Mutating an antibody Fv against a ribbon-helix-helix protein

The target is a ribbon-helix-helix domain-containing protein from Hyphomicrobiales.

Target sequence: MTIRKRSVSIAGHRTSFSLEDPFLEELKNLADRRGVSFAALVRTIDAKRPPDTNLSSALRLTVLDDLKARCNAATENATSVPGDAPSQPSGSRSGTSPSS

Starting Fv, numbered sequentially along each chain: VH: EVKLHQSGAELVNPGASVKISCKAPGYTFTDYYMEWVKQRPGHGLEWIGEILLSVSATNYNEKFKDKATFTADTSSNTAYMQLSSLTSDDSAVYYCAKGDFRYWGQGTTVTVSS VL: DIELTQSPSSMYASLGERVTITCKASQDIENDLNWFQQKPGKSPKTLIYHAKKLLDGVPSRFSGSGSGQDYSLIISSLEFEDMGIYYCLQDYSLPYTFGGGTKLELK

Predicted starting complex, target first:
Amino acid sequence: MTIRKRSVSIAGHRTSFSLEDPFLEELKNLADRRGVSFAALVRTIDAKRPPDTNLSSALRLTVLDDLKARCNAATENATSVPGDAPSQPSGSRSGTSPSS
Amino acid sequence: EVKLHQSGAELVNPGASVKISCKAPGYTFTDYYMEWVKQRPGHGLEWIGEILLSVSATNYNEKFKDKATFTADTSSNTAYMQLSSLTSDDSAVYYCAKGDFRYWGQGTTVTVSS
Amino acid sequence: DIELTQSPSSMYASLGERVTITCKASQDIENDLNWFQQKPGKSPKTLIYHAKKLLDGVPSRFSGSGSGQDYSLIISSLEFEDMGIYYCLQDYSLPYTFGGGTKLELK
């Protein structure tokens, strides 16, 4: 598992963080679903994070919260007509080790 | 394809202020940046800055930090840019953009009388 | 600030011609480059994002290439509606910056 250092500008300053590749891929997928760049997603998360949470942790927690939300949506859909079988949340839920 | 809707053209006196609006119709969430861009006739495009609507967090291009002020109204999904102390150099078309410039407003022309 | 240098600043081309417009960044921007078209009196229209991804509804004759610092917009067979000014934009780091533009005119 590879940790990658990346940098984005926040309030006019470059900011760095380190993430394992599976978290990075999930954040890129989330950015695509929101129609924003990866850098803009990171800036959004940094702007909203609690003061006692560092950026790398906030990014991992965002991935966790996104997966939980998609899992809950899939569970709700699964209680309906069989022809409405849950849309898979991202493919990461269904067969590989998608999270760390 | 949803487009951003900007307020209409402004003709203003030097030294005045103007406030431009940009509404994203049909959206219900506010966790996105609205980008603001200046285009002068015969010049290129300049990024003015951005506002995250949900918490009104802002990033300004240093060149414009004393010229532009961003605000937002989350209930109407509308972003605002106020330009102050207008001079002829501020005569331009101003755009908003969303989705990291994937969707653009129609532009608002500001003309500062000479 | 990241500088984007577009080339050429203007060009003439014939219908059906293959057109290539380049954008060079002052540093590696990791494919965080977008291409826009602007026609006179209109707002910019996004064509390409993340260097190579075509926005929905954009004709397939448009494509993007490159990586690192060197990027290109390609029109495989020029059509009349493709006349206008083309810009690149980096969204890698703030402040976001635009190329100087390339005016594409009918020969």

All structures and binding outcomes here are computed predictions, and none has been checked by experiment.

What happens when heavy G99D is paired with light L94S?

Prediction: The variant is expected to bind more weakly, so the starting design remains the parent. Heavy Gly99 only grazes target Gly35, while light Leu94 rests against target Ser9 and Arg43. Serine would give up much of that nonpolar surface, but the variant cannot be placed reliably on the target, and either mutation could be responsible.

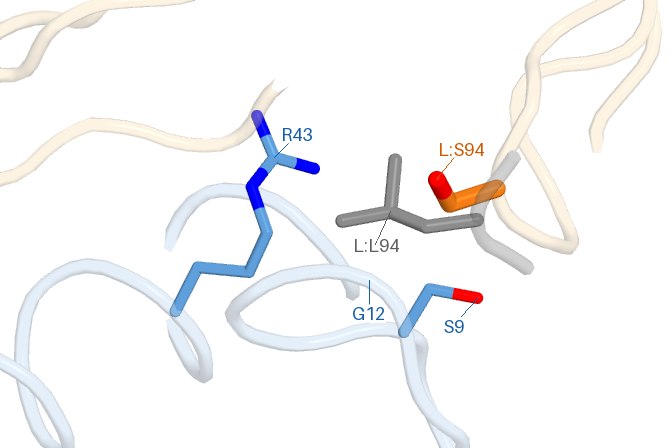
Light L94S beside target Ser9, Gly12 and Arg43, with the old side chain gray, the new one orange and target residues blue. In every panel, a dashed line is a polar contact in that particular model; a bond that most other predictions lack is treated as absent in the text.

How does heavy Y33I fare?

Prediction: The calculation disfavors it. In the parent, heavy Tyr33 of CDR-H1 lies against target Arg43 and Thr44. No dependable binding mode emerges with isoleucine, whose shorter, branched side chain probably cannot cover the same surface as a flat ring.

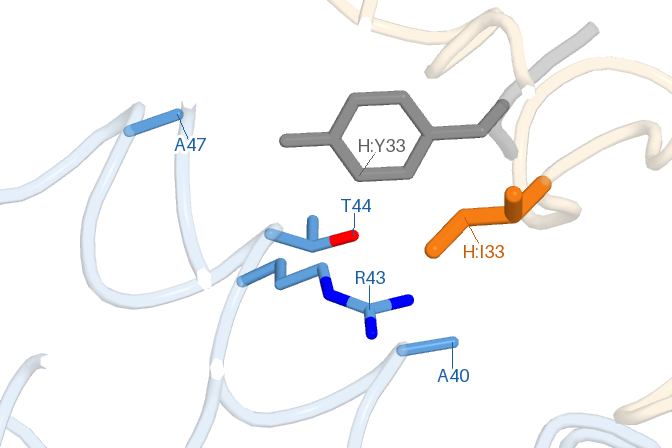
Heavy Y33I with target Ala40, Arg43, Thr44 and Ala47.

What does heavy S56G do?

Prediction: It stabilizes the modelled complex, and this variant becomes the parent. Neither serine nor glycine at this CDR-H2 position keeps a contact with the target, although heavy Phe29 now meets target Arg34. Glycine may let the loop settle differently, but the local contacts do not explain the gain.

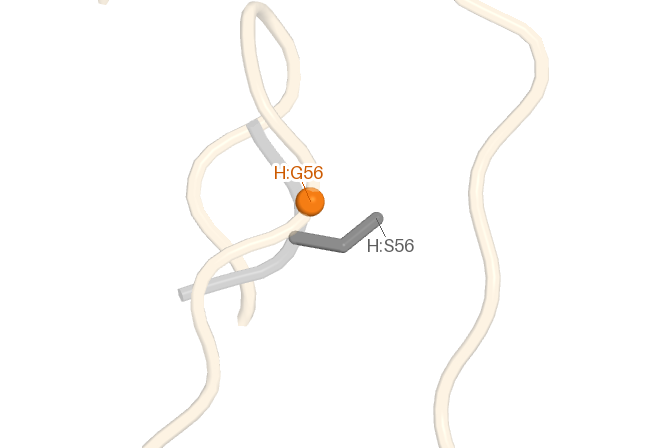
Heavy S56G, with no target residue near enough to draw.

What comes of combining heavy Y33F with light L94V?

Prediction: Binding is expected to weaken, and the parent is kept. Heavy Tyr33 and light Leu94 both lean on target Arg43. Phenylalanine keeps the ring without its hydroxyl, while valine is shorter than leucine and may not reach the arginine. With no trustworthy structure for the pair, that remains an inference.

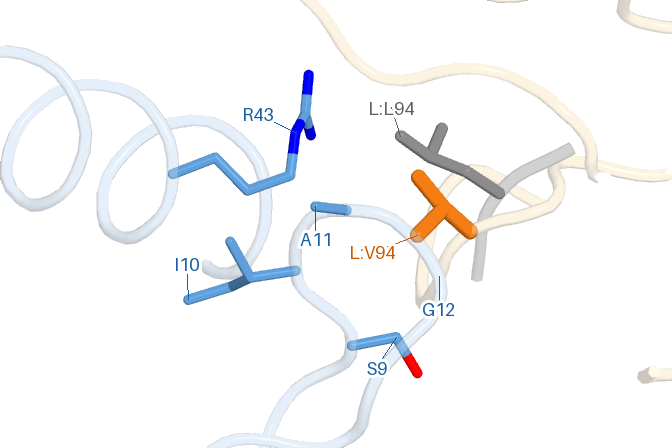
Light L94V with target Ser9, Ile10, Ala11, Gly12 and Arg43.

What if the light chain takes K53R and L94F?

Prediction: The pair is disfavored by the calculation. In the parent, light Lys53 forms a salt bridge with target Asp32, and light Leu94 touches target Arg43. The mutations preserve charge and nonpolar character respectively, so size or shape may be the difficulty, though the new contacts are too uncertain to read.

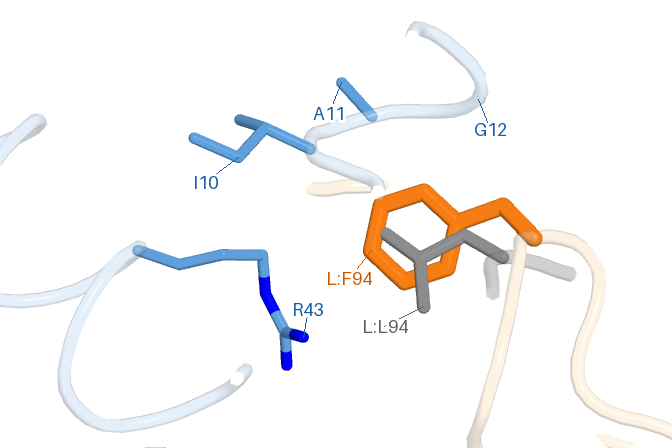
Light L94F laid onto the parent's pose, with target Ile10, Ala11, Gly12 and Arg43.

How does the complex respond to heavy L52F?

Prediction: The mutation is computed to destabilize it greatly. Heavy Leu52 in CDR-H2 sits against Thr44 on a target helix. A rigid phenyl ring may be too bulky for that spot, and the variant finds no convincing fit.

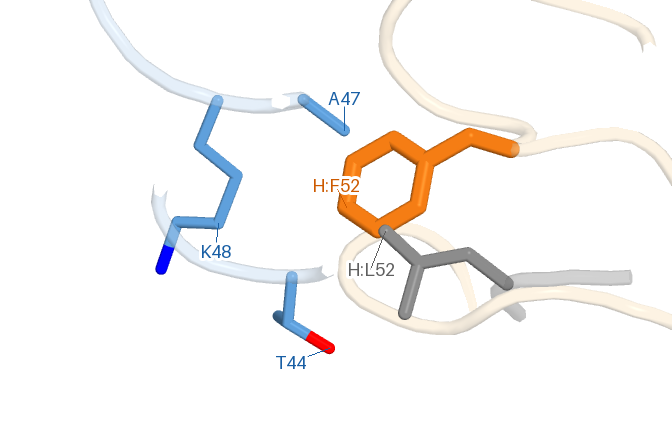
Heavy L52F with target Thr44, Ala47 and Lys48.

What follows from heavy E50Y together with light Y49R?

Prediction: This variant is expected to bind far more weakly. Heavy Glu50 makes a salt bridge with target Arg43 that neutral tyrosine cannot reproduce, whereas light Tyr49, in the framework, has no lasting target contact. Losing the bridge is a plausible cause, but the variant's placement is unresolved and the framework mutation may contribute.

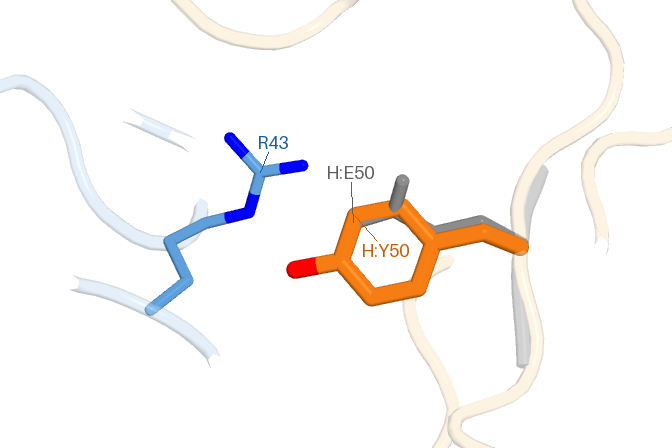
Heavy E50Y laid onto the parent's pose, with target Arg43.

What is the effect of light Y92K and S93R?

Prediction: Together they weaken the modelled binding. In the parent's CDR-L3, light Tyr92 hydrogen-bonds to target Arg14, and light Ser93 brushes target Ser9. Two new positive charges near a target arginine could be repelled, although there is no reliable structure to confirm it.

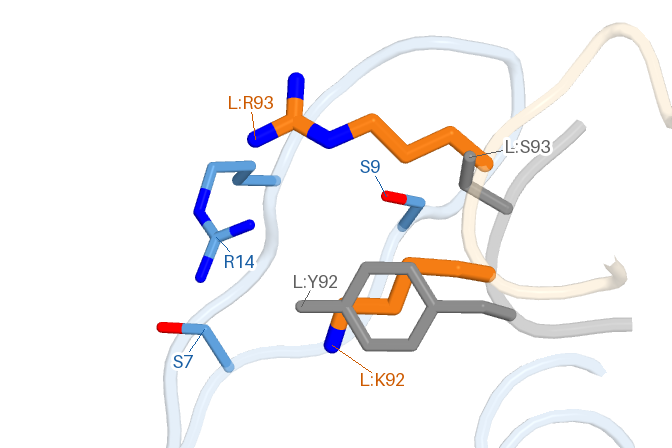
Light Y92K and S93R with target Ser7, Ser9 and Arg14.

How do light N31K and L55M compare with the parent?

Prediction: Computed binding is about the same, and the parent stays. Neither position engages the target steadily before or after mutation. Heavy Asp100 loses its packing against target Ser37, apparently at little net cost.

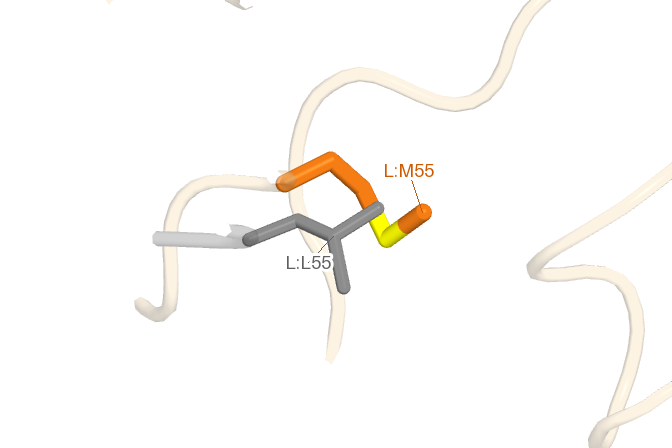
Light L55M, with no target residue near enough to draw.

What happens with heavy L52A?

Prediction: The calculation strongly disfavors it. Alanine removes most of the side chain that heavy Leu52 sets against target Thr44, and no clear binding mode remains. Since both a larger and a smaller residue fare badly, this site seems to need a nonpolar group of about leucine's size.

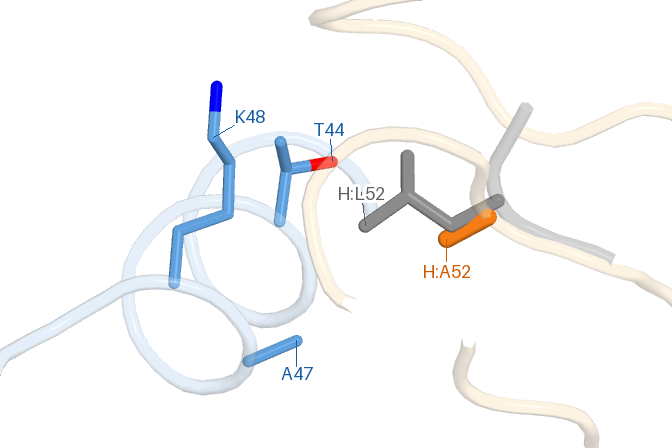
Heavy L52A laid onto the parent's pose, with target Thr44, Ala47 and Lys48.

What do heavy Y33H and light L94E do together?

Prediction: They are expected to weaken binding greatly. Heavy Tyr33 and light Leu94 both contact target Arg43 in the parent, while the variant cannot be positioned with confidence. Glutamate might seem a natural partner for arginine, but a smaller, polar ring and an added charge may be poor replacements for the packing around it.

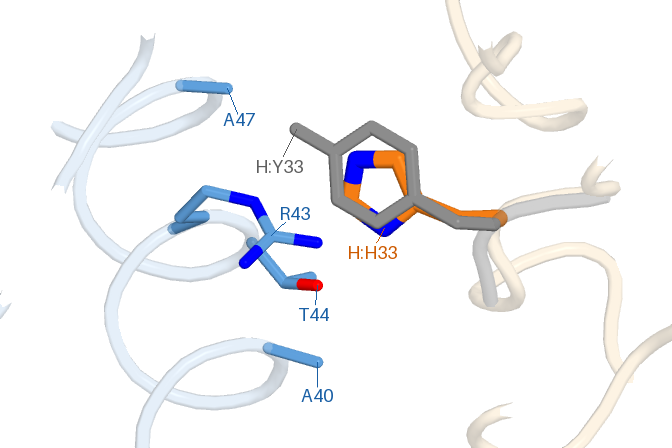
Heavy Y33H laid onto the parent's pose, with target Ala40, Arg43, Thr44 and Ala47.

What if the heavy chain takes Y33F and D100S?

Prediction: The variant is computed to bind more tightly, and both mutations are carried forward. Heavy Phe33 lies against target Arg43 as tyrosine did. In CDR-H3, heavy Ser100 keeps aspartate's contact with target Val36 and its hydrogen bond to the Ser37 backbone, but gives up the other interactions with Ser37. The backbone of light Leu94 gains a hydrogen bond to target Ser9.

A small, neutral residue may be easier to bury than aspartate, though neither mutation can be credited alone. Since phenylalanine is tolerated here, light L94V looks the likelier problem in its earlier pairing with heavy Y33F.

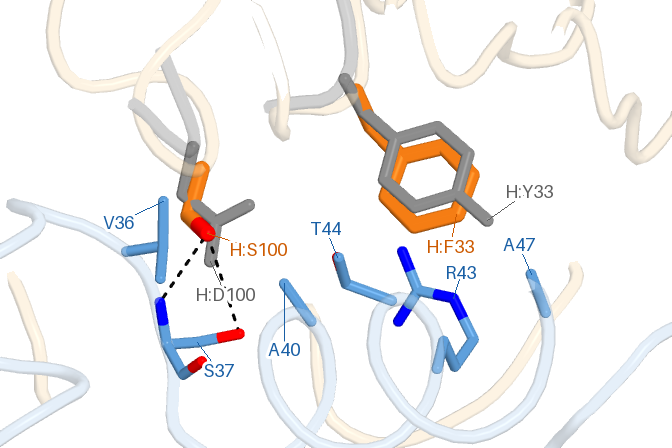
Heavy D100S and Y33F with target Val36, Ser37, Ala40, Arg43, Thr44 and Ala47.

How does light L55M fare alongside light D91V?

Prediction: The calculation favors the pair, which joins the parent. Light Asp91 only skims target Ser37 and Ala39, whereas light Val91 packs against Ser37 and hydrogen-bonds to it through its own backbone. Light Met55, like the leucine it replaces, holds no steady contact. This points toward the valine, without isolating its effect.

Elsewhere, heavy Tyr32 meets target Val36, heavy Leu52 reaches target Lys48, and heavy Arg102 hydrogen-bonds to the backbone of target Arg34. Packing is lost between heavy Asp31 and target Lys48 and between light Tyr92 and target Arg14, as is the bond from light Leu94 to target Ser9.

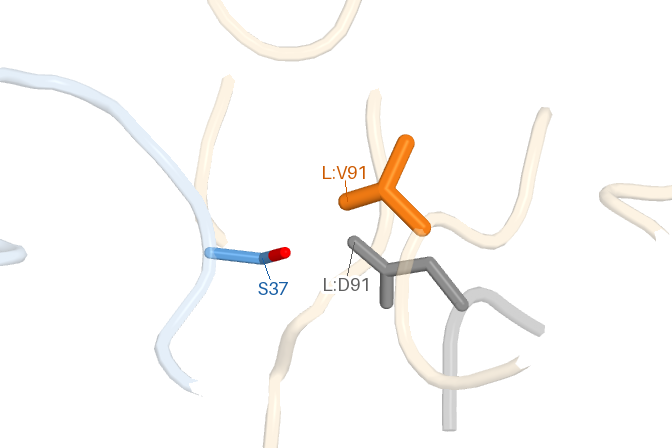
Light D91V with target Ser37.

What comes of heavy F29S with light Y96D?

Prediction: They strengthen the modelled binding, and both are kept. Heavy Phe29 has no persistent target contact in this parent, nor does the serine replacing it. Light Tyr96 hydrogen-bonds to target Arg43, while light Asp96 makes no steady contact. Heavy Asp31 regains its packing against target Lys48, and heavy Tyr32 loses target Val36. These contacts do not readily explain the gain, though extra negative charge near target Arg43 might help.

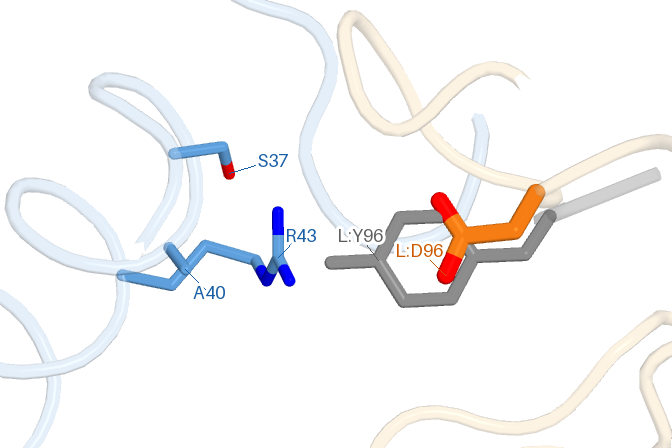
Light Y96D with target Ser37, Ala40 and Arg43.

What is the effect of heavy E50F plus light L94F?

Prediction: The complex is expected to be much less stable, so the parent stands. Phenylalanine cannot replace the salt bridge from heavy Glu50 to target Arg43. Light Leu94 touches the same arginine and, in this parent, again bonds to target Ser9 through its backbone. No credible arrangement is found for the variant, perhaps because the arginine loses a charged partner and is crowded by new rings.

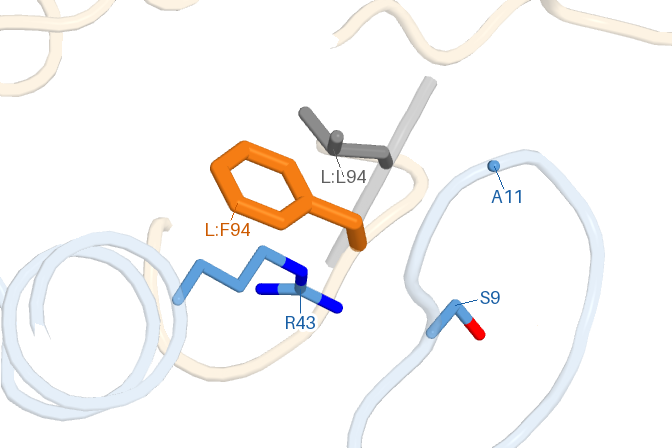
Light L94F with target Ser9, Ala11 and Arg43.

What does heavy G99D do on its own?

Prediction: It leaves computed binding essentially unchanged and is not adopted. Heavy Gly99 lightly touches target Gly35 and Val36, and aspartate packs against Val36 with no evident benefit. This hints that light L94S was the costly half of their earlier pairing, although the parent has since changed.

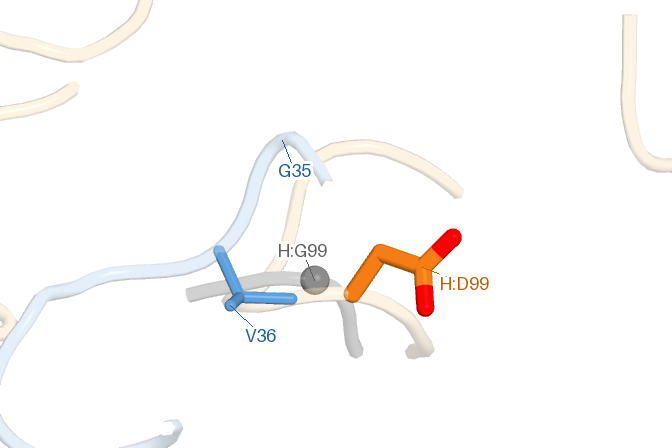
Heavy G99D with target Gly35 and Val36.

The best design overall carries heavy F29S, Y33F, S56G and D100S with light L55M, D91V and Y96D. Its interface is modelled with confidence, and it is predicted to bind far more tightly than the starting Fv.

Final sequence: VH: EVKLHQSGAELVNPGASVKISCKAPGYTSTDYFMEWVKQRPGHGLEWIGEILLSVGATNYNEKFKDKATFTADTSSNTAYMQLSSLTSDDSAVYYCAKGSFRYWGQGTTVTVSS VL: DIELTQSPSSMYASLGERVTITCKASQDIENDLNWFQQKPGKSPKTLIYHAKKLMDGVPSRFSGSGSGQDYSLIISSLEFEDMGIYYCLQVYSLPDTFGGGTKLELK

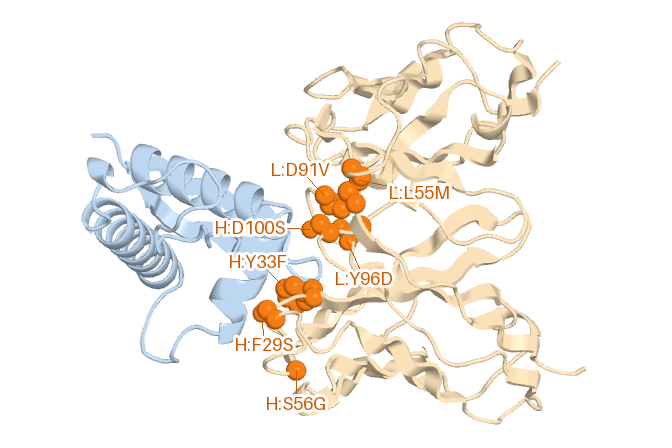
The whole final complex, with the target pale blue, the binder pale orange and side chains that differ from the start as orange spheres.

Against this target, the predictions favor a binder that surrounds target Arg43 with both charge and packing: a carboxylate at heavy Glu50, a six-membered aromatic ring at heavy Phe33 and an aliphatic side chain at light Leu94. Further along the target helix, heavy Leu52 supplies a medium-sized nonpolar group against Thr44 and Lys48. That lysine also packs with heavy Val55 and forms a salt bridge with heavy Asp31.

At the target loop from Gly35 to Ser37, the favored designs use compact, neutral residues and hydrogen bonds involving backbone, as heavy Ser100 and light Val91 do. Heavy Arg102 bonds to the backbone of target Arg34 and Gly35, and salt bridges join light Glu30 to target Lys28 and light Lys53 to target Asp32. Glycine at heavy position 56 is favored even without a steady contact.

The predictions argue against making heavy Leu52 much larger or smaller, or trading the ring at heavy position 33 for isoleucine. On the less direct evidence of paired mutations, they also argue against putting an aromatic residue in place of heavy Glu50, replacing light Leu94, or adding positive charges near target Arg14.